The binder, an antibody Fv, covered a largely helical surface of a DUF3489 domain-containing protein. This surface combined arginines and lysines with a tryptophan, a histidine and a run of small residues.

Target sequence: MPNTPEAKARARKPRAANPAPAPAIEIPKGKLGQLVTLMARPQGATLTEMMTASGWQAHSVRGVIAGAVKRKLGLEVVSLKTDGARTYRISAPAAS

Starting Fv: VH: QITLKESGPTLVKPTQTLTLTCTFSGFSLTTDAMAVSWIRQPPGKALEWLASIDDNDDEYYNPSLKSRLTVTKDTSKNQVVLTMTNMDPVDTATYYCARIDGTTIDYWGQGTLVTVSS VL: DIQMTQSPSSLSTSVGDRVTITCRASQDVDFLLAWYQQKPGKAPKLLIYDADDLQSGVASRFSGSGSGTDFTFTISSLQPEDVATYFCQQSLNDPLTFGQGTKLEIK

Predicted starting complex, target first:
């Protein structure tokens, strides 16, 4: 039997067939950098993980991903829903 | 082009319920990290955030006013509706609807002055 | 609630002068701070978002800086059309809160 919802969710991450690029990007300071680091992991990060790490409410985390991460830093963020959990993952920067 | 416009009564009596409609165009509340917010400004005073509703149907309320506020949306009509109960003369203000894109309030309606008086 | 305190509450200066307005948050708001201009009878207009990013279509004489709790808004060379009230606003947590404003006038 699965142990906890968090453990089950992590055990059900997408297959690791996707190459995880080493972060070539300069990591921002502060909470923004913490979010970038979490999303740069091969498995990415859930919204709850990012809320816990930053102390920000859900719409602030989502807003920062859409604004600062995607538009200001130019990072490509993909999200994938697997077994009811959505994860956010940074892929390599497009053409930059 | 992005526009928002407030509509509803301009005069309300104490204890009545205010209902304001925000009609917007040039964006959709189905876009990721998009929201519409209600903000008011009493004459000569600071802006006060009231409520927001986002693309995930999550509703956010100013805790000091939460018992009096309801925000809803109709994405097919590009409308957001604010309801505020038990109006009082201190609630006399210009009421704005505004777009939140990500974390930023970037476009505002022209505002509508609502006067609460007997 | 996160209180936003602006300084000064008003100022009067000459065309061409450098204007500096400060905003202090009662709690760390990271970079989640915006600056607005409001002219009498009009809605606020976004000038600066994310503490130091200039909104599209806004003149380059406007700038912002700071992070955490202490933020600064600058007009490098005041123009006649800049007579307005300026507000800071934090976006970190609800309730979203605004500074009380700084009224800017020309001598």
């Amino acid at each position: 039997m699965p142990n906890t919802p968090e453990a089950k969710a992590r055990a059900r991450k997408p297959r690791a067939a996707n190459p995880a690029p080493a972060p070539a990007i300069e990591i921002p300071k502060g909470k923004l950098g913490q979010l970038v680091t979490l999303m740069a992991r091969p498995q990415g990060a859930t919204l709850t993980e990012m809320m816990t790490a930053s102390g920000w409410q859900a719409h602030s985390v989502r807003g920062v991903i859409a604004g600062a991460v995607k538009r200001k830093l130019g990072l490509e963020v993909v999200s994938l829903k697997t077994d009811g959990a959505r994860t956010y993952r940074i892929s390599a920067p497009a053409a930059s | 082009q992005i526009t928002l416009k407030e509509s509803g009564p301009t005069l309300v009596k104490p204890t009545q319920t205010l209902t304001l409609t925000c009609t917007f165009s040039g964006f959709s509340l189905t876009t990721d990290a998009m929201a519409v917010s209600w903000i008011r400004q009493p004459p000569g005073k600071a802006l006060e955030w009231l409520a927001s509703i986002d693309d995930n149907d999550d509703e956010y309320y100013n805790p000091s006013l939460k018992s009096r506020l309801t925000v809803t949306k109709d994405t097919s009509k590009n409308q957001v509706v604010l309801t505020m109960t038990n109006m009082d003369p201190v609630d006399t203000a210009t009421y704005y609807c505004a777009r939140i894109d990500g974390t930023t309030i970037d476009y505002w309606g022209q505002g509508t002055l609502v006067t609460v008086s007997s | 609630d996160i209180q936003m305190t602006q300084s000064p509450s008003s100022l009067s200066t000459s065309v061409g002068d450098r204007v500096t307005i400060t905003c202090r948050a009662s709690q760390d708001v990271d970079f989640l701070l915006a600056w607005y201009q409001q002219k009498p009878g009009k809605a606020p207009k976004l000038l600066i978002y994310d503490a130091d990013d200039l909104q599209s279509g806004v003149a380059s004489r406007f700038s912002g800086s700071g992070s955490g709790t202490d933020f600064t808004f600058t007009i490098s060379s005041l123009q006649p059309e800049d007579v307005a009230t300026y507000f800071c606003q934090q976006s970190l947590n609800d309730p979203l809160t605004f500074g009380q404003g700084t009224k800017l006038e020309i001598k």

All structures and binding effects described here were computed, not measured. Numbering is sequential along each chain and follows no antibody scheme. Each design was compared with its parent, the best design up to that point.

## Design 1: heavy-chain Asp101

Introduced into CDR-H3, heavy-chain Asp101 to Gln compromised the predicted affinity. The aspartate had formed a salt bridge with target Arg71, which a neutral amide cannot do. Losing that charge pair was a plausible cause, although the variant could not be placed reliably on the target. Asp101 was kept.

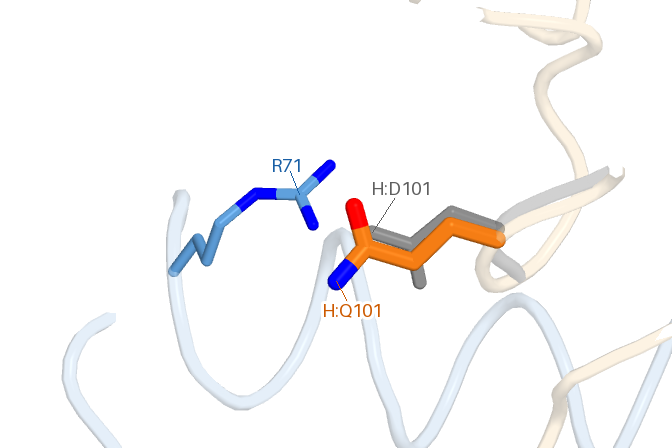
Heavy-chain Asp101 to Gln beside target Arg71, with the old side chain in gray, the new one in orange and the target in blue. Each close-up shows one of several predicted models, with close polar atoms joined by dashes; some don't hold up in repeat predictions, and the text doesn't count them.

## Design 2: light-chain Leu92

Calculations indicated that light-chain Leu92 to His, in CDR-L3, disfavored complex formation. The leucine had rested against target Trp56 and made a backbone hydrogen bond to target Ser60. No dependable structure emerged with histidine, so a poor fit of its rigid ring was only an inference. Leucine stayed.

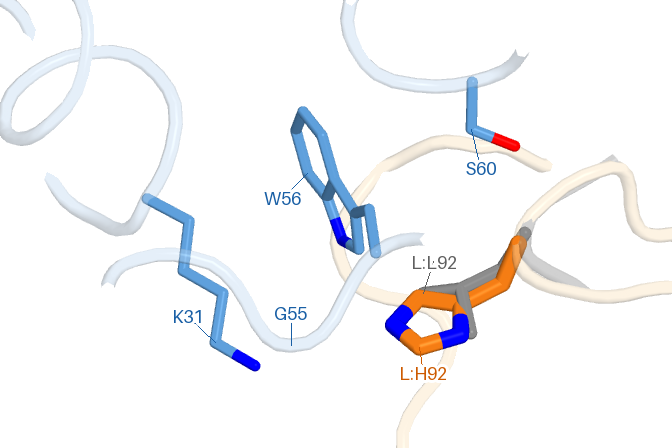
Light-chain Leu92 to His, with target Lys31, Gly55, Trp56 and Ser60.

## Design 3: light-chain Asp30

Light-chain Asp30 to Ser, in CDR-L1, left the modelled hold on the target as it was. Aspartate had touched target Lys31 and Trp56, whereas serine reached only Trp56. Neither the charge nor the lysine contact seemed to add much, and the parent was retained.

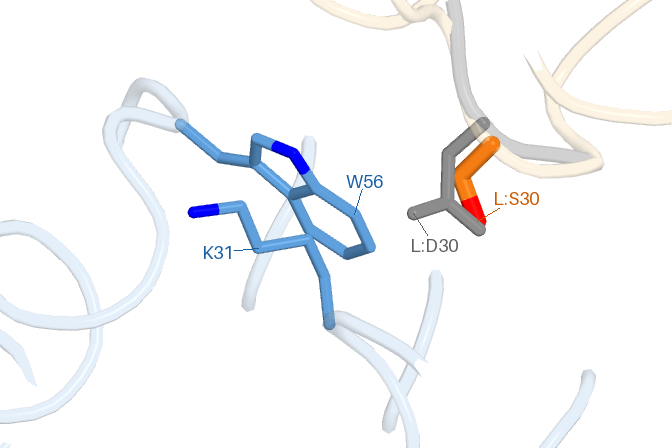
Light-chain Asp30 to Ser, with target Lys31 and Trp56.

## Design 4: heavy-chain Gly102

When heavy-chain Gly102 to Ala was introduced into CDR-H3, the predicted complex was tighter. Glycine had only grazed target His59 and Gly63, while alanine packed against Gly63. A glycine leaves a helix's backbone exposed, and the added methyl probably filled that shallow space. Heavy-chain Thr103 lost its contact with target Ser60, but Ala102 was carried forward.

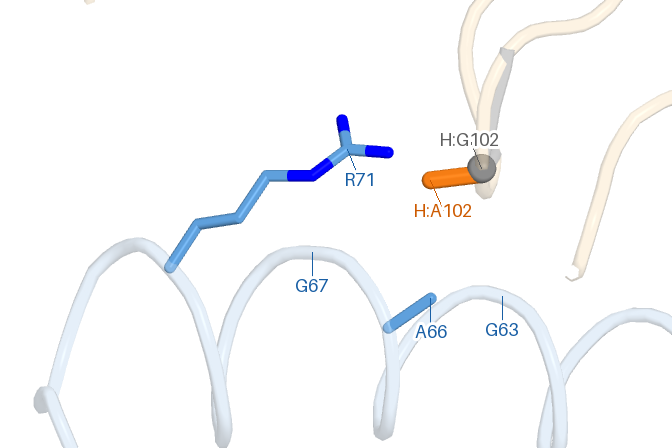
Heavy-chain Gly102 to Ala near target Gly63, Ala66, Gly67 and Arg71, with the old binder laid onto the new pose.

## Design 5: heavy-chain Ala102

Heavy-chain Ala102 to His was predicted to make binding much weaker. Alanine had sat against target Gly63, and the histidine variant gave no trustworthy arrangement of the complex. A space that suited a methyl was probably too shallow for an imidazole ring. Ala102 remained.

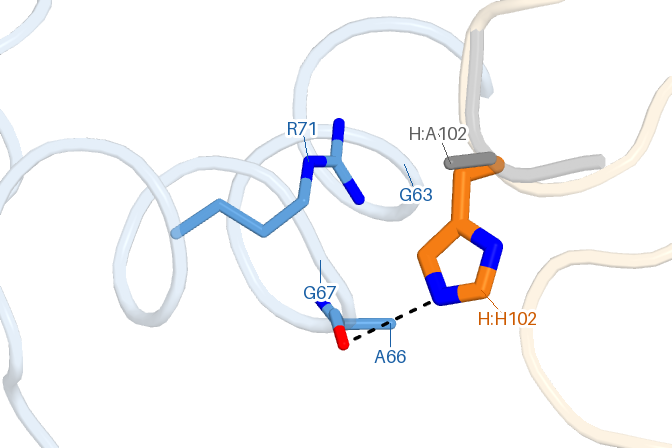
Heavy-chain Ala102 to His, with target Gly63, Ala66, Gly67 and Arg71.

## Design 6: heavy-chain Asp32 and Thr103

With heavy-chain Asp32 to Glu in CDR-H1 and heavy-chain Thr103 to Asn in CDR-H3, predicted binding was stronger than for the parent. Asp32 had formed salt bridges with target Arg62 and Lys70. The longer glutamate kept only the Lys70 bridge and lay against target Ala66.

Thr103 had contacted target Gly63 and Val64, whereas asparagine contacted target Ser60 and Gly63 and hydrogen-bonded to the Ser60 backbone. An amide suits such accessible backbone, but neither substitution was tested alone, so the gain belonged to the pair. Both were carried forward.

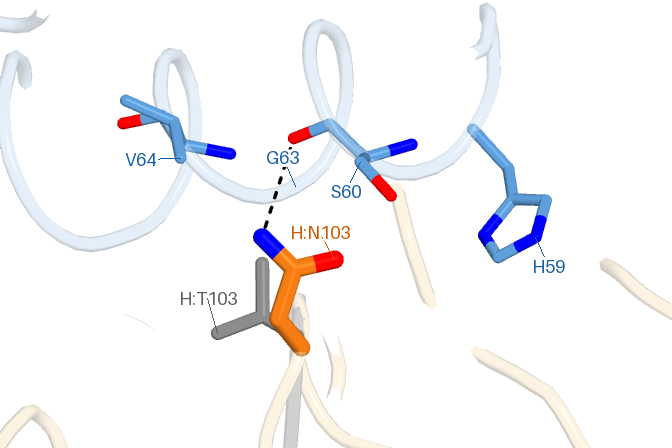
Heavy-chain Thr103 to Asn, with target His59, Ser60, Gly63 and Val64.

## Design 7: light-chain Leu92

Light-chain Leu92 to Gln conserved the computed affinity. Glutamine preserved the packing against target Trp56 and the backbone hydrogen bond to target Ser60, although light-chain Asn93 lost contact with target Gln57. The position apparently did not require a purely hydrophobic side chain. The parent stood.

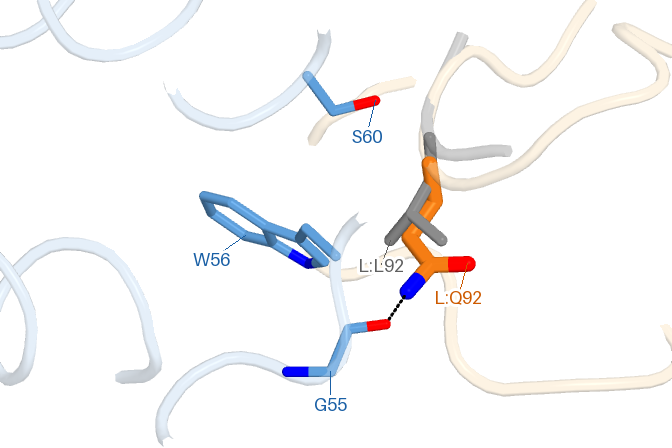
Light-chain Leu92 to Gln, with target Gly55, Trp56 and Ser60.

## Design 8: heavy-chain Ala102

Calculations indicated that heavy-chain Ala102 to His, now in the parent carrying Glu32 and Asn103, strongly disfavored complex formation. Alanine's fit against target Gly63 again gave way to a complex that could not be modelled with confidence. The intervening substitutions had apparently made no room for a ring, and alanine was kept.

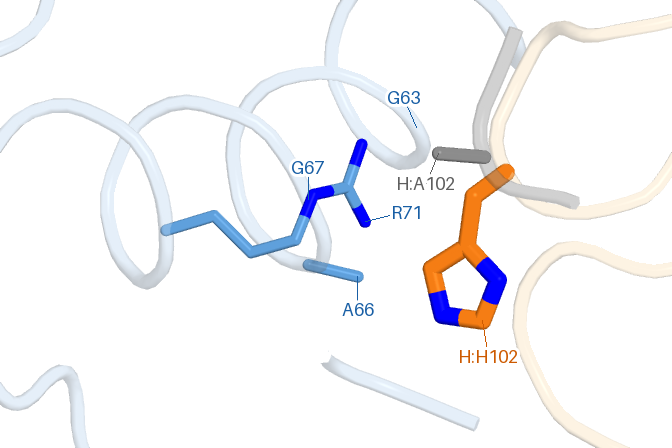
Heavy-chain Ala102 to His beside target Gly63, Ala66, Gly67 and Arg71.

## Design 9: heavy-chain Asn103

Heavy-chain Asn103 to Tyr left the predicted hold on the target far looser. Tyrosine lay across target Gly63, Val64 and Gly67, but gave up asparagine's hydrogen bond to the backbone of target Ser60. Light-chain Ser91 also lost its backbone hydrogen bond to that serine.

Light-chain Asp30 gained a hydrogen bond to the backbone of target Lys31, and light-chain Asp50 a salt bridge with target Lys72. These distant changes suggested that the bulky ring had shifted the Fv. The substitution was dropped.

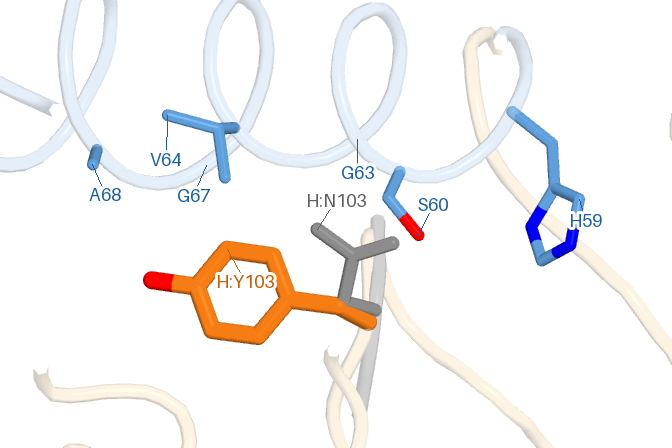
Heavy-chain Asn103 to Tyr, with target residues including Ser60, Gly63, Val64 and Gly67.

## Design 10: light-chain Leu32

When light-chain Leu32 to Val was introduced into CDR-L1, the modelled complex was about as tight as before. Leucine had packed against target Trp56 and Val64, while the shorter valine only brushed Val64. Light-chain Ser91 and Asn93 also lost contacts with target Ser60 and Gln57, respectively. The contacts did not explain why this cost so little. Leucine was retained.

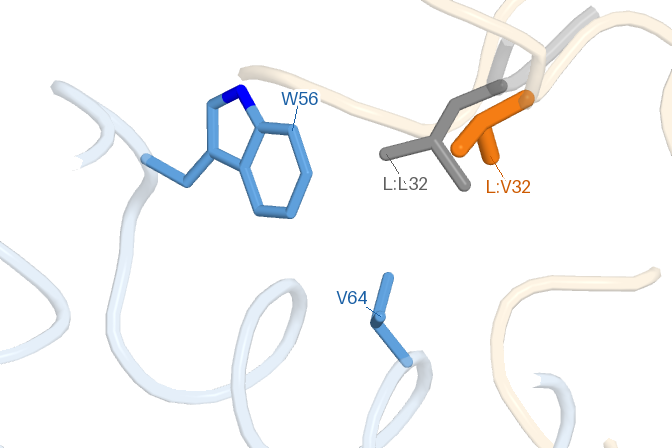
Light-chain Leu32 to Val, with target Trp56 and Val64.

## Design 11: heavy-chain Tyr60

Heavy-chain Tyr60 to Ser, in CDR-H2, was predicted to make binding neither stronger nor weaker. The ring had leaned on target His59, and serine found no lasting contact. Heavy-chain Asn56 newly met target Arg62, which may have offset the loss. The parent was unchanged.

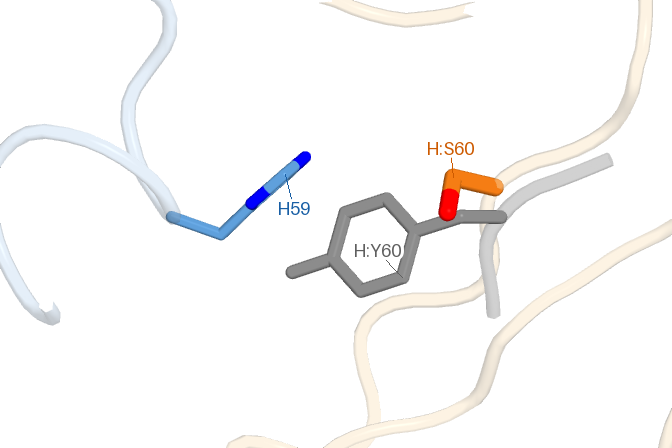
Heavy-chain Tyr60 to Ser, with target His59.

## Design 12: light-chain Asp53

With light-chain Asp53 to Asn in CDR-L2, computed binding was about the same as for the parent. The salt bridge with target Lys72 dwindled to a marginal contact, and heavy-chain Glu32 came away from target Ala66. The charge pair seemed to contribute little, as is common when water competes for both partners. Aspartate stayed.

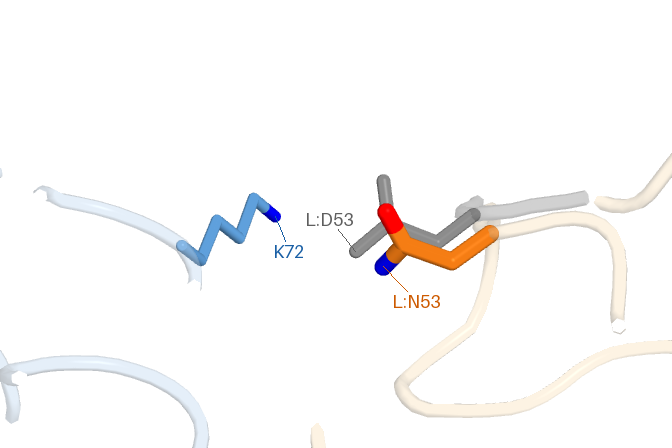
Light-chain Asp53 to Asn, with target Lys72.

## Design 13: heavy-chain Asp54

Introduced into CDR-H2, heavy-chain Asp54 to Tyr improved the predicted affinity. A salt bridge with target Arg62 was exchanged for packing and a hydrogen bond with target His59. With heavy-chain Asp55 next door, the acid may have been redundant, while an aromatic ring offered the histidine a broader surface.

Heavy-chain Ala33 and Asn56 also closed against target Arg62, and light-chain Asp52 paired with target Lys72. Contacts were lost between heavy-chain Glu32 and target Ala66, light-chain Leu32 and target Trp56, and light-chain Ser91 and target Ser60. Tyr54 was carried forward.

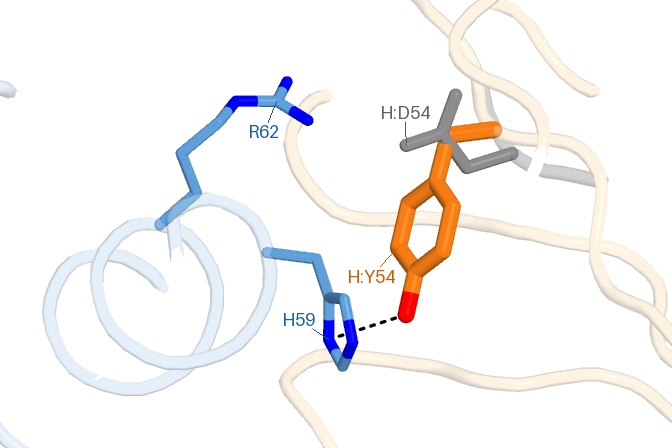
Heavy-chain Asp54 to Tyr, with target His59 and Arg62.

## Design 14: light-chain Leu92

Calculations indicated that light-chain Leu92 to Ile was neutral toward complex formation. The isomer kept the contacts with target Trp56 and Ser60. Light-chain Ser91 regained its bond to target Ser60, and light-chain Asn93 hydrogen-bonded to the backbone of target Gly55 and Gln57. Heavy-chain Ala33 parted from target Arg62 and light-chain Asp52 from target Lys72, perhaps cancelling those gains. Leucine was kept.

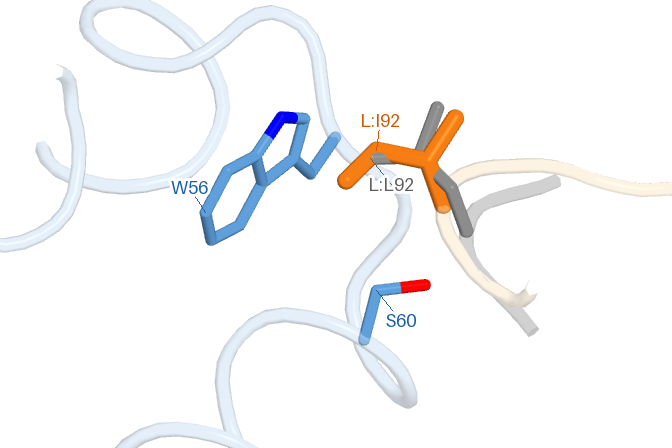
Light-chain Leu92 to Ile, with target Trp56 and Ser60.

## Design 15: light-chain Asp94

Light-chain Asp94 to Met, in CDR-L3, tightened the modelled hold on the target. Aspartate had packed against and hydrogen-bonded to target Gln57 and His59. Methionine made a backbone hydrogen bond to Gln57 and lay against His59, where its flexible, nonpolar side chain was probably cheaper to bury than a charge.

Heavy-chain Glu32 gained a salt bridge with target Arg62, and heavy-chain Tyr60 and Asn103 bonded to the backbone of target His59 and Val64, respectively. Heavy-chain Tyr54 lost its hydrogen bond to target His59, and Asn103 its packing against target Ser60. Met94 was carried forward.

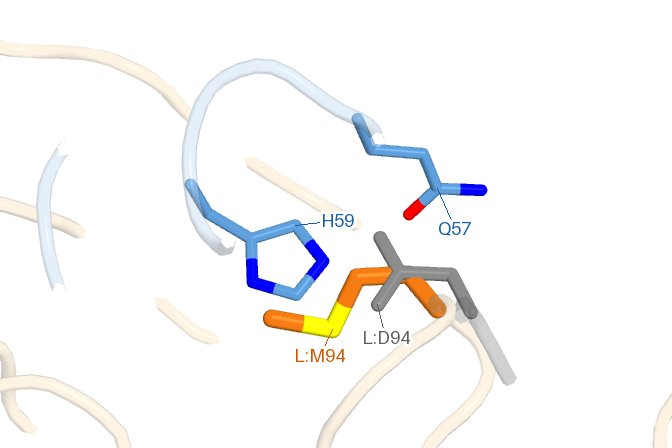
Light-chain Asp94 to Met, with target Gln57 and His59.

## Design 16: light-chain Asp53

When light-chain Asp53 to Asn was introduced into this newer parent, predicted binding was essentially no different. The salt bridge with target Lys72 again became a glancing contact, supporting the view that it was dispensable. The substitution was not adopted.

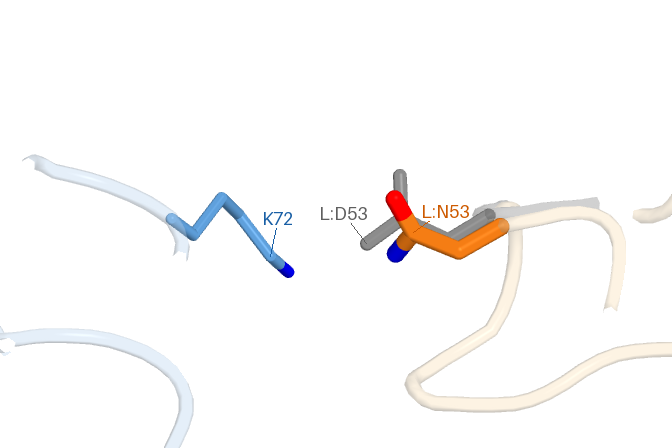
Light-chain Asp53 to Asn beside target Lys72.

## The resulting Fv and the target's preferences

Design 15 was the best overall, with predicted binding far stronger than at the start and a confidently modelled interface. It carried heavy-chain Asp32 to Glu, Asp54 to Tyr, Gly102 to Ala and Thr103 to Asn, plus light-chain Asp94 to Met.

Final Fv: VH: QITLKESGPTLVKPTQTLTLTCTFSGFSLTTEAMAVSWIRQPPGKALEWLASIYDNDDEYYNPSLKSRLTVTKDTSKNQVVLTMTNMDPVDTATYYCARIDANTIDYWGQGTLVTVSS VL: DIQMTQSPSSLSTSVGDRVTITCRASQDVDFLLAWYQQKPGKAPKLLIYDADDLQSGVASRFSGSGSGTDFTFTISSLQPEDVATYFCQQSLNMPLTFGQGTKLEIK

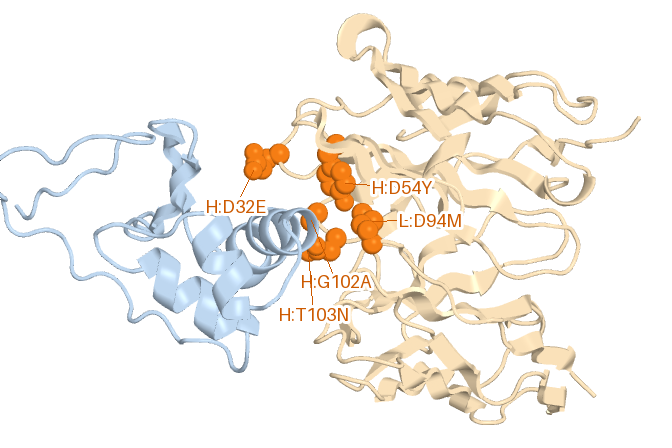
The whole final complex, with the target in pale blue, the binder in pale orange and the side chains that differ from the start as orange spheres.

The predictions favored a compact CDR-H3 against the target helix: an acid at heavy-chain 101 for target Arg71, alanine at 102 over target Gly63, and a modest polar side chain at 103 to bond with the backbone. Heavy-chain Asn103 was favored jointly with Glu32, which in the final model joined heavy-chain Asp55 in pairing with target Arg62. Around target His59, packing side chains were preferred to aspartates, namely tyrosine at heavy-chain 54 and methionine at light-chain 94.

Light-chain 92 accepted leucine, isoleucine or glutamine against target Trp56. Light-chain Phe31 covered target Leu32, Val64 and Ala68 but was never varied. Light-chain 30, 32 and 53 and heavy-chain 60 each tolerated the one replacement tried. The predictions argued against neutralizing heavy-chain Asp101, against histidine at light-chain 92 and, most strongly, against bulky rings at heavy-chain 102 or 103.